# Designing a nanobody against Alkyltransferase-like protein 1

The target, Alkyltransferase-like protein 1 from Ustilaginomycotina: MDAEVFHARVYDLVRDIPSGKVTTYGQIAKLAGYPRHARMVGAALKYLQDTTVPWQRVVGSGGVISERGDGGEGAAHQANLLRSEGVEVVPAQSDRGRWRVHSFAAYAWGT

The starting nanobody, numbered sequentially along its chain: QVQLVESGGGLVQAGGSLRLSCAASGYTPSIYVMGWFRQAPGKEREGVAAMLTDDDFTLYADSVKGRFTISRDKGKNTVYLQMDSLKPEDTATYYCAADYDDEGGRDYIQWGQGTQVTVSS

Predicted complex (target, then binder):
């Protein structure tokens, strides 16, 4: 019912993230007015993406860059895009993903 | 652990309709999103529609809005894609996908094997 409003709001919010900054799927969901839908934010950005939306600037909790079931290619692509924007991305010593934003608070936007 | 089986593909004339089904089976402790992707020859796989399993919240690609409807049968772990007003550019292999949480708290995406949809002009 509210899918078009959700989709448009998510894209508008993500476009507002400055280069060199990041936020989380949960924070975007909260700002969009749908705090329980962080996983659908991920789906909107990953699966139904618009090339004008800087999807790479949205990461998991604590700065984790999530696996995508593609042998690591999508996560590595996101990490490289963030590095090109001056965001430090390091290996994650975690089973939640291979990469994370180092010192996430230093790059955080919208908190 | 999750097995996804698509069905319902086929050949249809432009303007026609098809209904795809995707049944999830096996161990399914935490499927939280189900959806459909498609891939035409020589193109990248693209998302078509997605649905949350807990409140039926849905999203669609702009190219299919108003023509395709995702739905599900909560009792059977089955998701459907009703495809109306089909166009030749809808020709693709359609894949079901499920995002689930494993017992270790990691997010996974599982793919089906795909079903062919061909729309003739």
């Amino acid at each position: 019912m509210d899918a078009e409003v959700f989709h448009a709001r998510v894209y508008d919010l993500v476009r507002d993230i400055p280069s060199g900054k990041v936020t989380t799927y949960g924070q975007i969901a909260k700002l969009a007015g749908y705090p329980r839908h962080a996983r659908m934010v991920g789906a909107a950005l990953k699966y139904l993406q618009d090339t004008t939306v800087p999807w790479q600037r949205v990461v998991g909790s604590g700065g984790v860059i999530s696996e995508r079931g593609d042998g690591g290619e999508g996560a590595a692509h996101q990490a490289n895009l963030l590095r090109s924007e001056g965001v430090e991305v390091v290996p994650a010593q975690s089973d939640r993903g291979r990469w994370r934003v180092h010192s996430f608070a230093a790059y955080a936007w919208g908190t | 652990q999750v097995q996804l089986v698509e069905s319902g593909g086929g050949l249809v004339q432009a303007g026609g309709s098809l209904r795809l089904s995707c049944a999830a089976s096996g161990y399914t402790p935490s499927i939280y999103v189900m959806g459909w992707f498609r891939q035409a020859p020589g193109k990248e796989r693209e998302g078509v529609a997605a649905m949350l399993t807990d409140d039926d919240f849905t999203l669609y690609a702009d190219s299919v809005k108003g023509r395709f409807t995702i739905s599900r049968d909560k009792g059977k772990n089955t998701v459907y894609l009703q495809m109306d007003s089909l166009k030749p550019e809808d020709t693709a292999t359609y894949y079901c996908a499920a995002d689930y949480d494993d017992e270790g708290g990691r997010d996974y995406i599982q793919w089906g094997q795909g079903t062919q949809v061909t729309v003739s002009s």

All structures and binding outcomes here are computed predictions, with no experimental measurements behind them.

## G105P+D107E

The first candidate, G105P+D107E in the binder's CDR3, was computed to be unfavorable. G105 had made no steady target contact, while D107 had formed a salt bridge with target R39. The candidate could not be placed reliably, so the cause was uncertain: proline may have restricted the loop, or the longer glutamate may have misplaced the charge. The starting design remained the current lead.

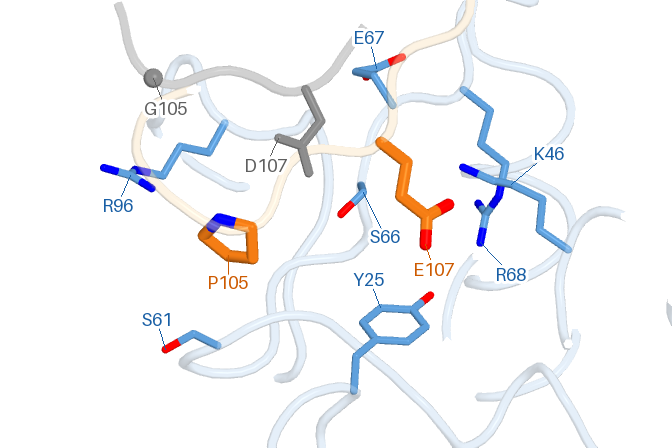
G105P+D107E laid onto the earlier pose, with old side chains gray, new ones orange and target residues, including K46, E67 and R68, blue. The close-ups each come from a single predicted structure, whose polar contacts are dashed; a bond that most other predictions lack is treated as absent in the text.

## Y32F+I109M

Combining Y32F in CDR1 with I109M in CDR3 was predicted to boost binding greatly. Y32 had rested against target R39, which F32 only grazed. I109 had touched target Y47 and R68, and M109 kept just Y47.

These thinner contacts did not explain the gain, although binder I31 and L52 now also met target R39, perhaps reflecting a better overall fit. Both substitutions were carried forward.

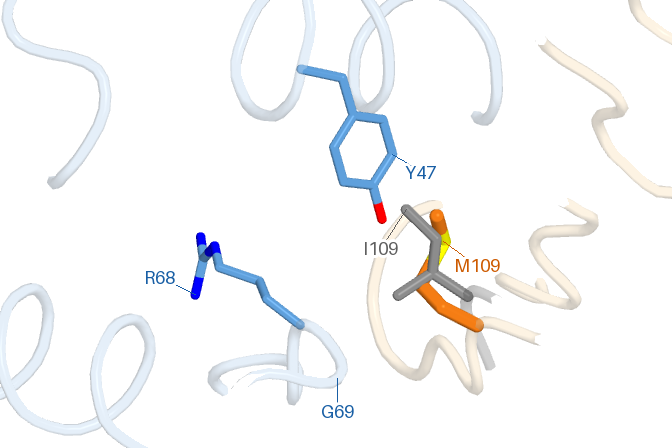
I109M beside target Y47, R68 and G69.

## I31P+D55I

With I31P+D55I, the modelled interface deteriorated sharply. In the current lead, I31 in CDR1 lay against target R39, and D55 in CDR2 hydrogen-bonded to target H37. No dependable pose emerged for the candidate. Proline may have distorted CDR1, but its effect could not be separated from that of D55I.

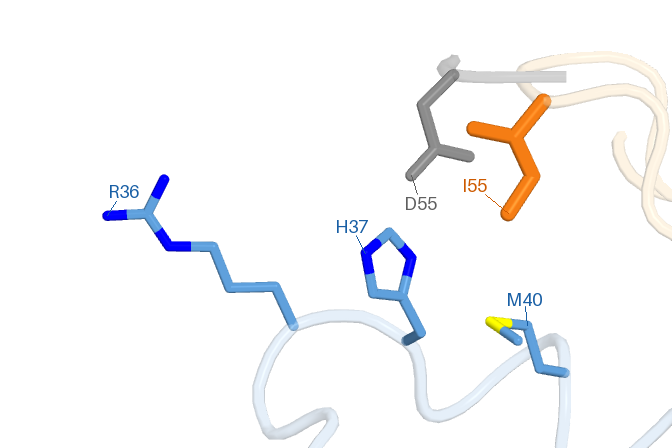
D55I with target R36, H37 and M40.

## I31W+D107W

The double tryptophan candidate, I31W+D107W, was expected to be a weaker binder. W31 lost isoleucine's contact with target R39. W107 lay against target Y25, G42 and K46, where D107 had made a salt bridge to K46 and a hydrogen bond to the R68 backbone. The pose shifted, and the added bulk may have been a poor trade for those polar links.

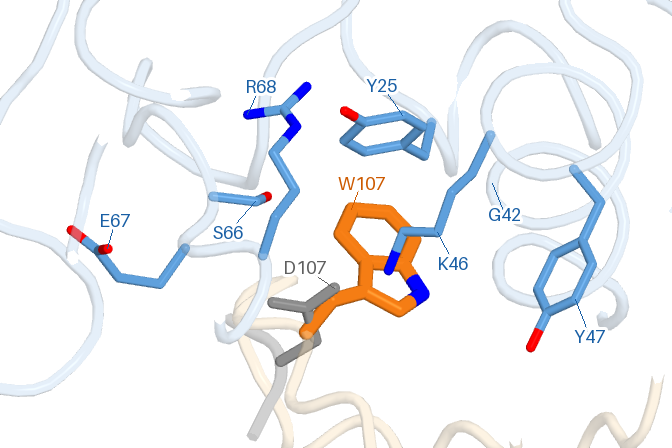
D107W among target residues including Y25, G42, K46 and R68.

## V33A+M109E

The calculation disfavored V33A+M109E. In CDR1, V33 had packed against target R39 and M40, whereas the smaller alanine only brushed A43 and Y47 in a different pose. E109 exchanged methionine's contact with target Y47 for a salt bridge to K46. The new charge pair apparently did not make up for the lost nonpolar packing.

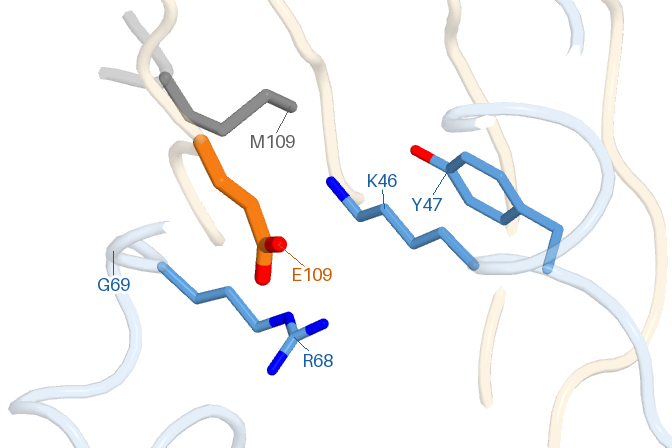
M109E near target K46, Y47, R68 and G69.

## D55F+D101E

D55F in CDR2 together with D101E in CDR3 was computed to be favorable. F55 gave up aspartate's hydrogen bond to target H37 and set its ring against H37 and M40, both suitable partners for an aromatic group. D101 had made a backbone hydrogen bond with target R39, while the longer E101 formed a salt bridge with it.

The pose shifted too, bringing binder V33 onto target A43 and Y47. Either substitution could have driven the gain, and this candidate became the current lead.

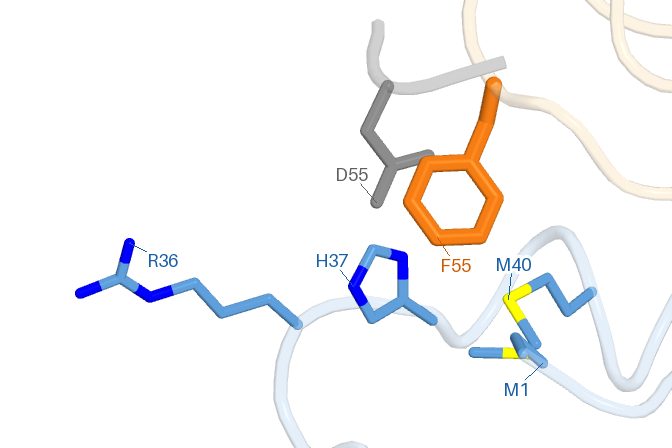
D55F alongside target M1, R36, H37 and M40.

## F32Y+M109I

Restoring two starting residues with F32Y+M109I was predicted to diminish binding severely. In the current lead, F32 leaned on target R39, and M109 on target Y47 and R68. The candidate had no trustworthy pose to compare. The result reinforced the value of F32 and M109 as a pair without showing which mattered more.

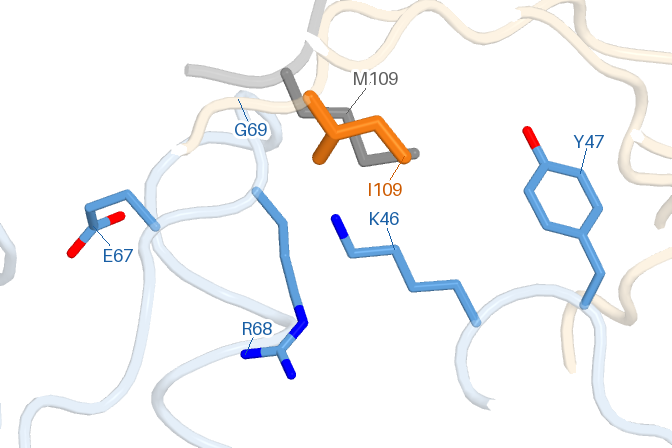
M109I with target residues including K46, Y47 and R68.

## E101S+Y108F

The modelled interface deteriorated with E101S+Y108F, both in CDR3. Serine kept a hydrogen bond to target R39 but could not replace glutamate's salt bridge, a plausible cost. Y108 had only skimmed target R98, and F108 found no steady partner. Backbone hydrogen bonds linking binder A98 and D99 with target Y47 also disappeared.

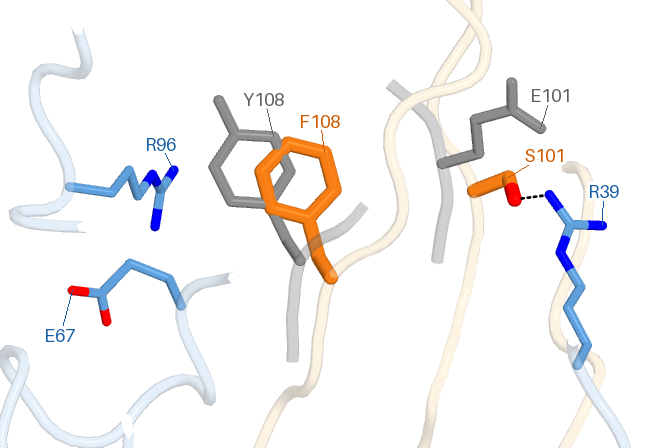
E101S+Y108F with target R39, E67 and R96.

## L59I+D99H

L59I+D99H was strongly disfavored by the calculation. L59 in CDR2 had nestled among target H7, A43, A44 and L48. D99 in CDR3 had formed a salt bridge with target K46 while hydrogen-bonding to and packing against Y47. Losing the negative charge beside K46 was a reasonable suspect, but with two changes and no reliable pose, that remained an inference.

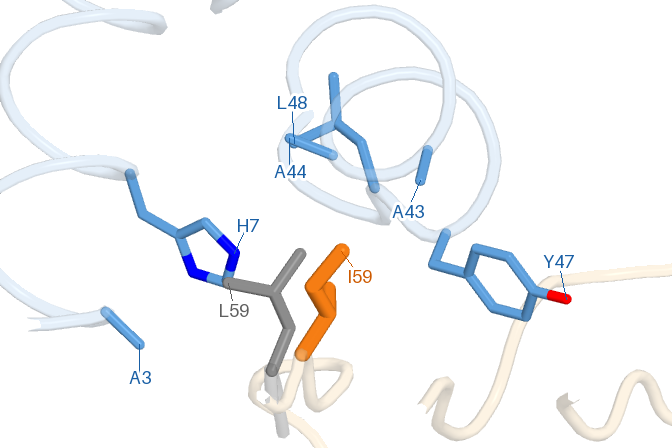
L59I amid target residues including H7, A43, A44 and L48.

## F32L+G35L

Placing two leucines in CDR1, F32L+G35L, was computed to be highly unfavorable. L32 lost the contact that phenylalanine had made with target R39. L35 pressed against target Y47, which glycine had scarcely reached, but binder V33 and A50 lost their hold on that ring. The new side chain may have crowded out existing packing.

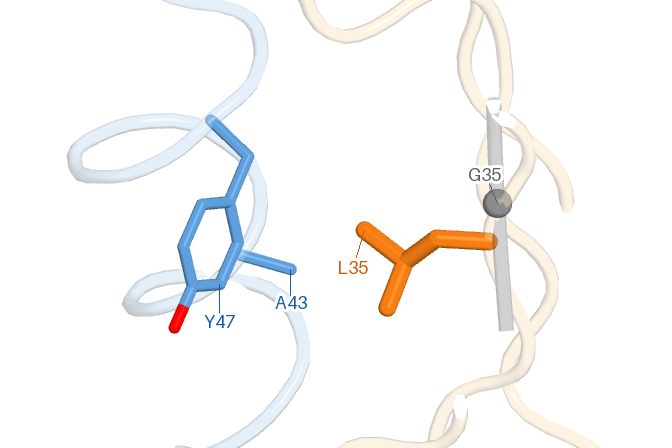
G35L beside target A43 and Y47.

## D99E+Y108F

The D99E+Y108F candidate was expected to be a weaker binder. E99 preserved the salt bridge to target K46 but dropped aspartate's hydrogen bonds and packing with Y47. F108 again had no steady contact, and binder V33 came away from target A43 and Y47. This suggested that side-chain length mattered at position 99, although Y108F could have contributed.

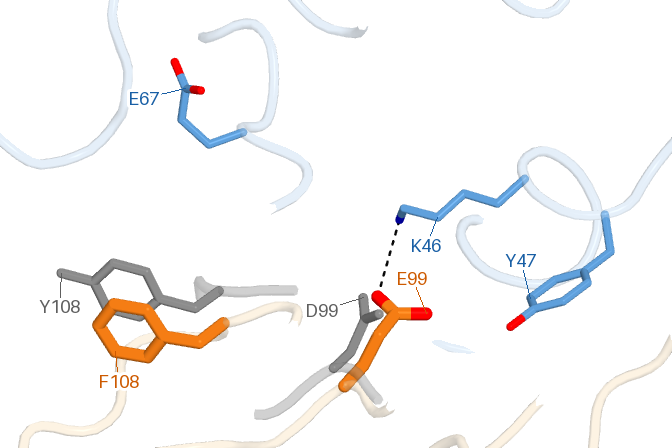
D99E+Y108F with target K46, Y47 and E67.

## F32Y+M109V

Binding was predicted to diminish greatly with F32Y+M109V. The candidate could not be positioned with confidence, leaving it unclear what replaced the contacts of F32 with target R39 and of M109 with target Y47 and R68. Valine, like isoleucine, branches near the backbone and may have fitted less well than flexible methionine. However, both had appeared only alongside binder Y32, whose hydroxyl could equally have been responsible.

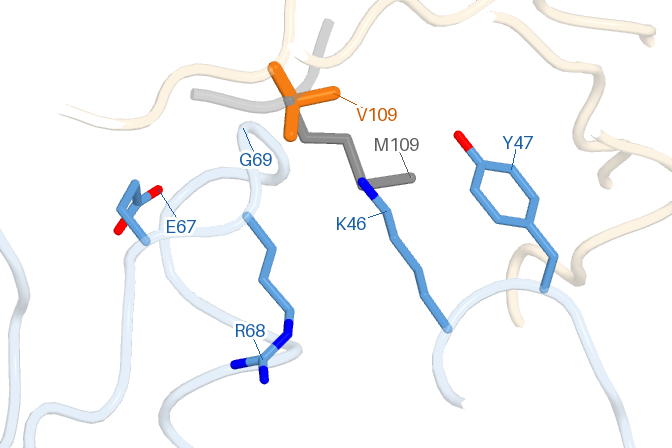
M109V near target residues including Y47, R68 and G69.

## A97M+D99E

The calculation heavily disfavored A97M+D99E in CDR3. M97 touched target Y47, as alanine had. E99 retained the salt bridge to target K46 and a hydrogen bond to Y47, but lacked aspartate's backbone bond and packing there. As in the other D99E candidate, binder V33 lost target A43 and Y47, suggesting that longer side chains disturbed the fit around the tyrosine.

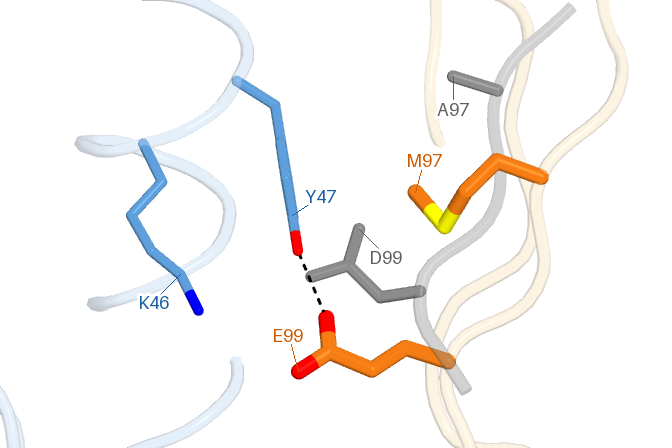
A97M+D99E beside target K46 and Y47.

## R106W+M109Y

Introducing two aromatics into CDR3, R106W+M109Y, made the modelled interface deteriorate badly. R106 had formed a salt bridge with target D95 and a hydrogen bond to the R96 backbone, while M109 had lain against target Y47 and R68. No convincing pose was found. Tryptophan could not supply arginine's charge, and tyrosine may have been too bulky for methionine's place.

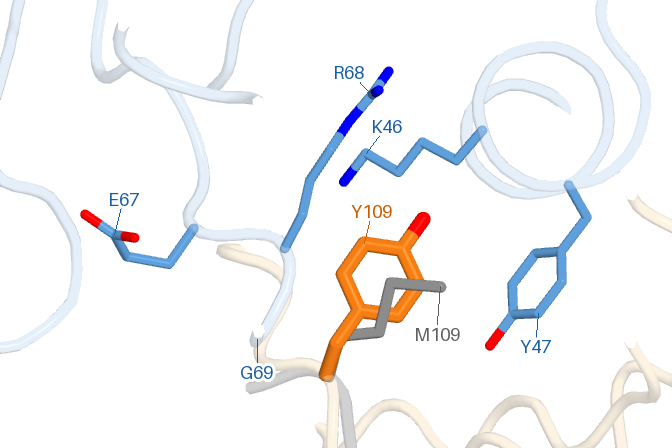
M109Y among target residues including K46, Y47 and R68.

## V33D+Y108R

V33D+Y108R was expected to give a much weaker binder. Valine had packed against target A43 and Y47, whereas D33 made only glancing contact with these and R39. R108 had no steady partner, and binder residues 97 to 99 lost contacts with target Y47. Placing a charge against a largely nonpolar patch probably carried a cost.

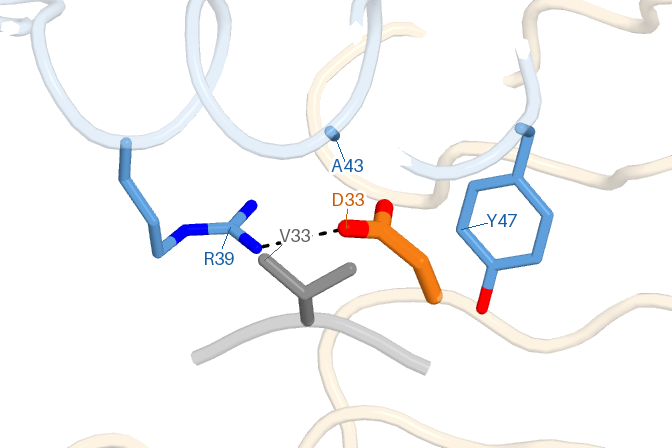
V33D with target R39, A43 and Y47.

## F57W+L59I

The CDR2 pair F57W+L59I was favored by the calculation. F57 had covered target M1, A3, F6 and M40, and the larger W57 kept these while reaching D2 and Y34. I59 retained leucine's contacts with target H7 and A43 but gave up A44 and L48.

Binder F55 also gained target Y34, and binder G47 made a backbone hydrogen bond with target Q49, although binder residues 97 to 99 lost contacts with target Y47. Broader aromatic packing plausibly helped, but neither substitution was tested alone. Both were kept.

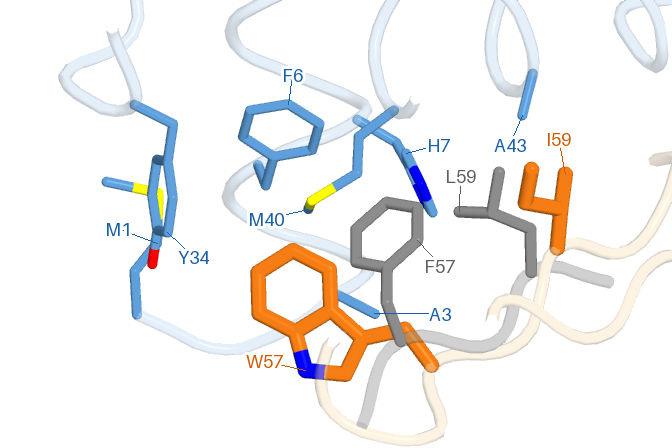
F57W+L59I with target residues including F6, H7, Y34, M40 and A43.

## Y32F+D55F+F57W+L59I+D101E+I109M

The best design overall carried these six substitutions. It was expected to be a far stronger binder than the start, and its interface was modelled with confidence.

Its sequence: QVQLVESGGGLVQAGGSLRLSCAASGYTPSIFVMGWFRQAPGKEREGVAAMLTDFDWTIYADSVKGRFTISRDKGKNTVYLQMDSLKPEDTATYYCAADYEDEGGRDYMQWGQGTQVTVSS

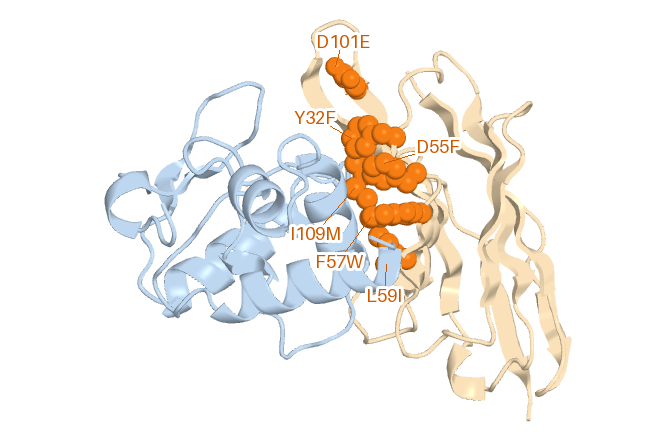
The whole final complex, with the target pale blue, the binder pale orange and side chains that differ from the start as orange spheres.

## What this target wants from a binder

The predictions favored aromatic and hydrophobic side chains in CDR2. Binder F55 and W57 covered the surface formed by the target's N-terminus, Y34, H37 and M40, supported by aliphatic L52 and I59. Target Y47 was best met by compact nonpolar residues at binder positions 33 and 50, along with framework F37. Binder F32 and M109 were preferred as a pair, with the ring against target R39 and the flexible chain against target K46 and R68.

Around this packing, the predictions favored complementary charges on the binder: a short acid at 99 for target K46, acids at 101 and 107 for target R39, and arginine at 106 for target D95.

Disfavored candidates removed those charges, lengthened D99, added bulk near target Y47 at binder positions 35 or 97, shrank or charged V33, replaced F32 or M109, or put proline at 31 or 105. Because every candidate changed two residues, these preferences are firmer for the pairs than for any single substitution.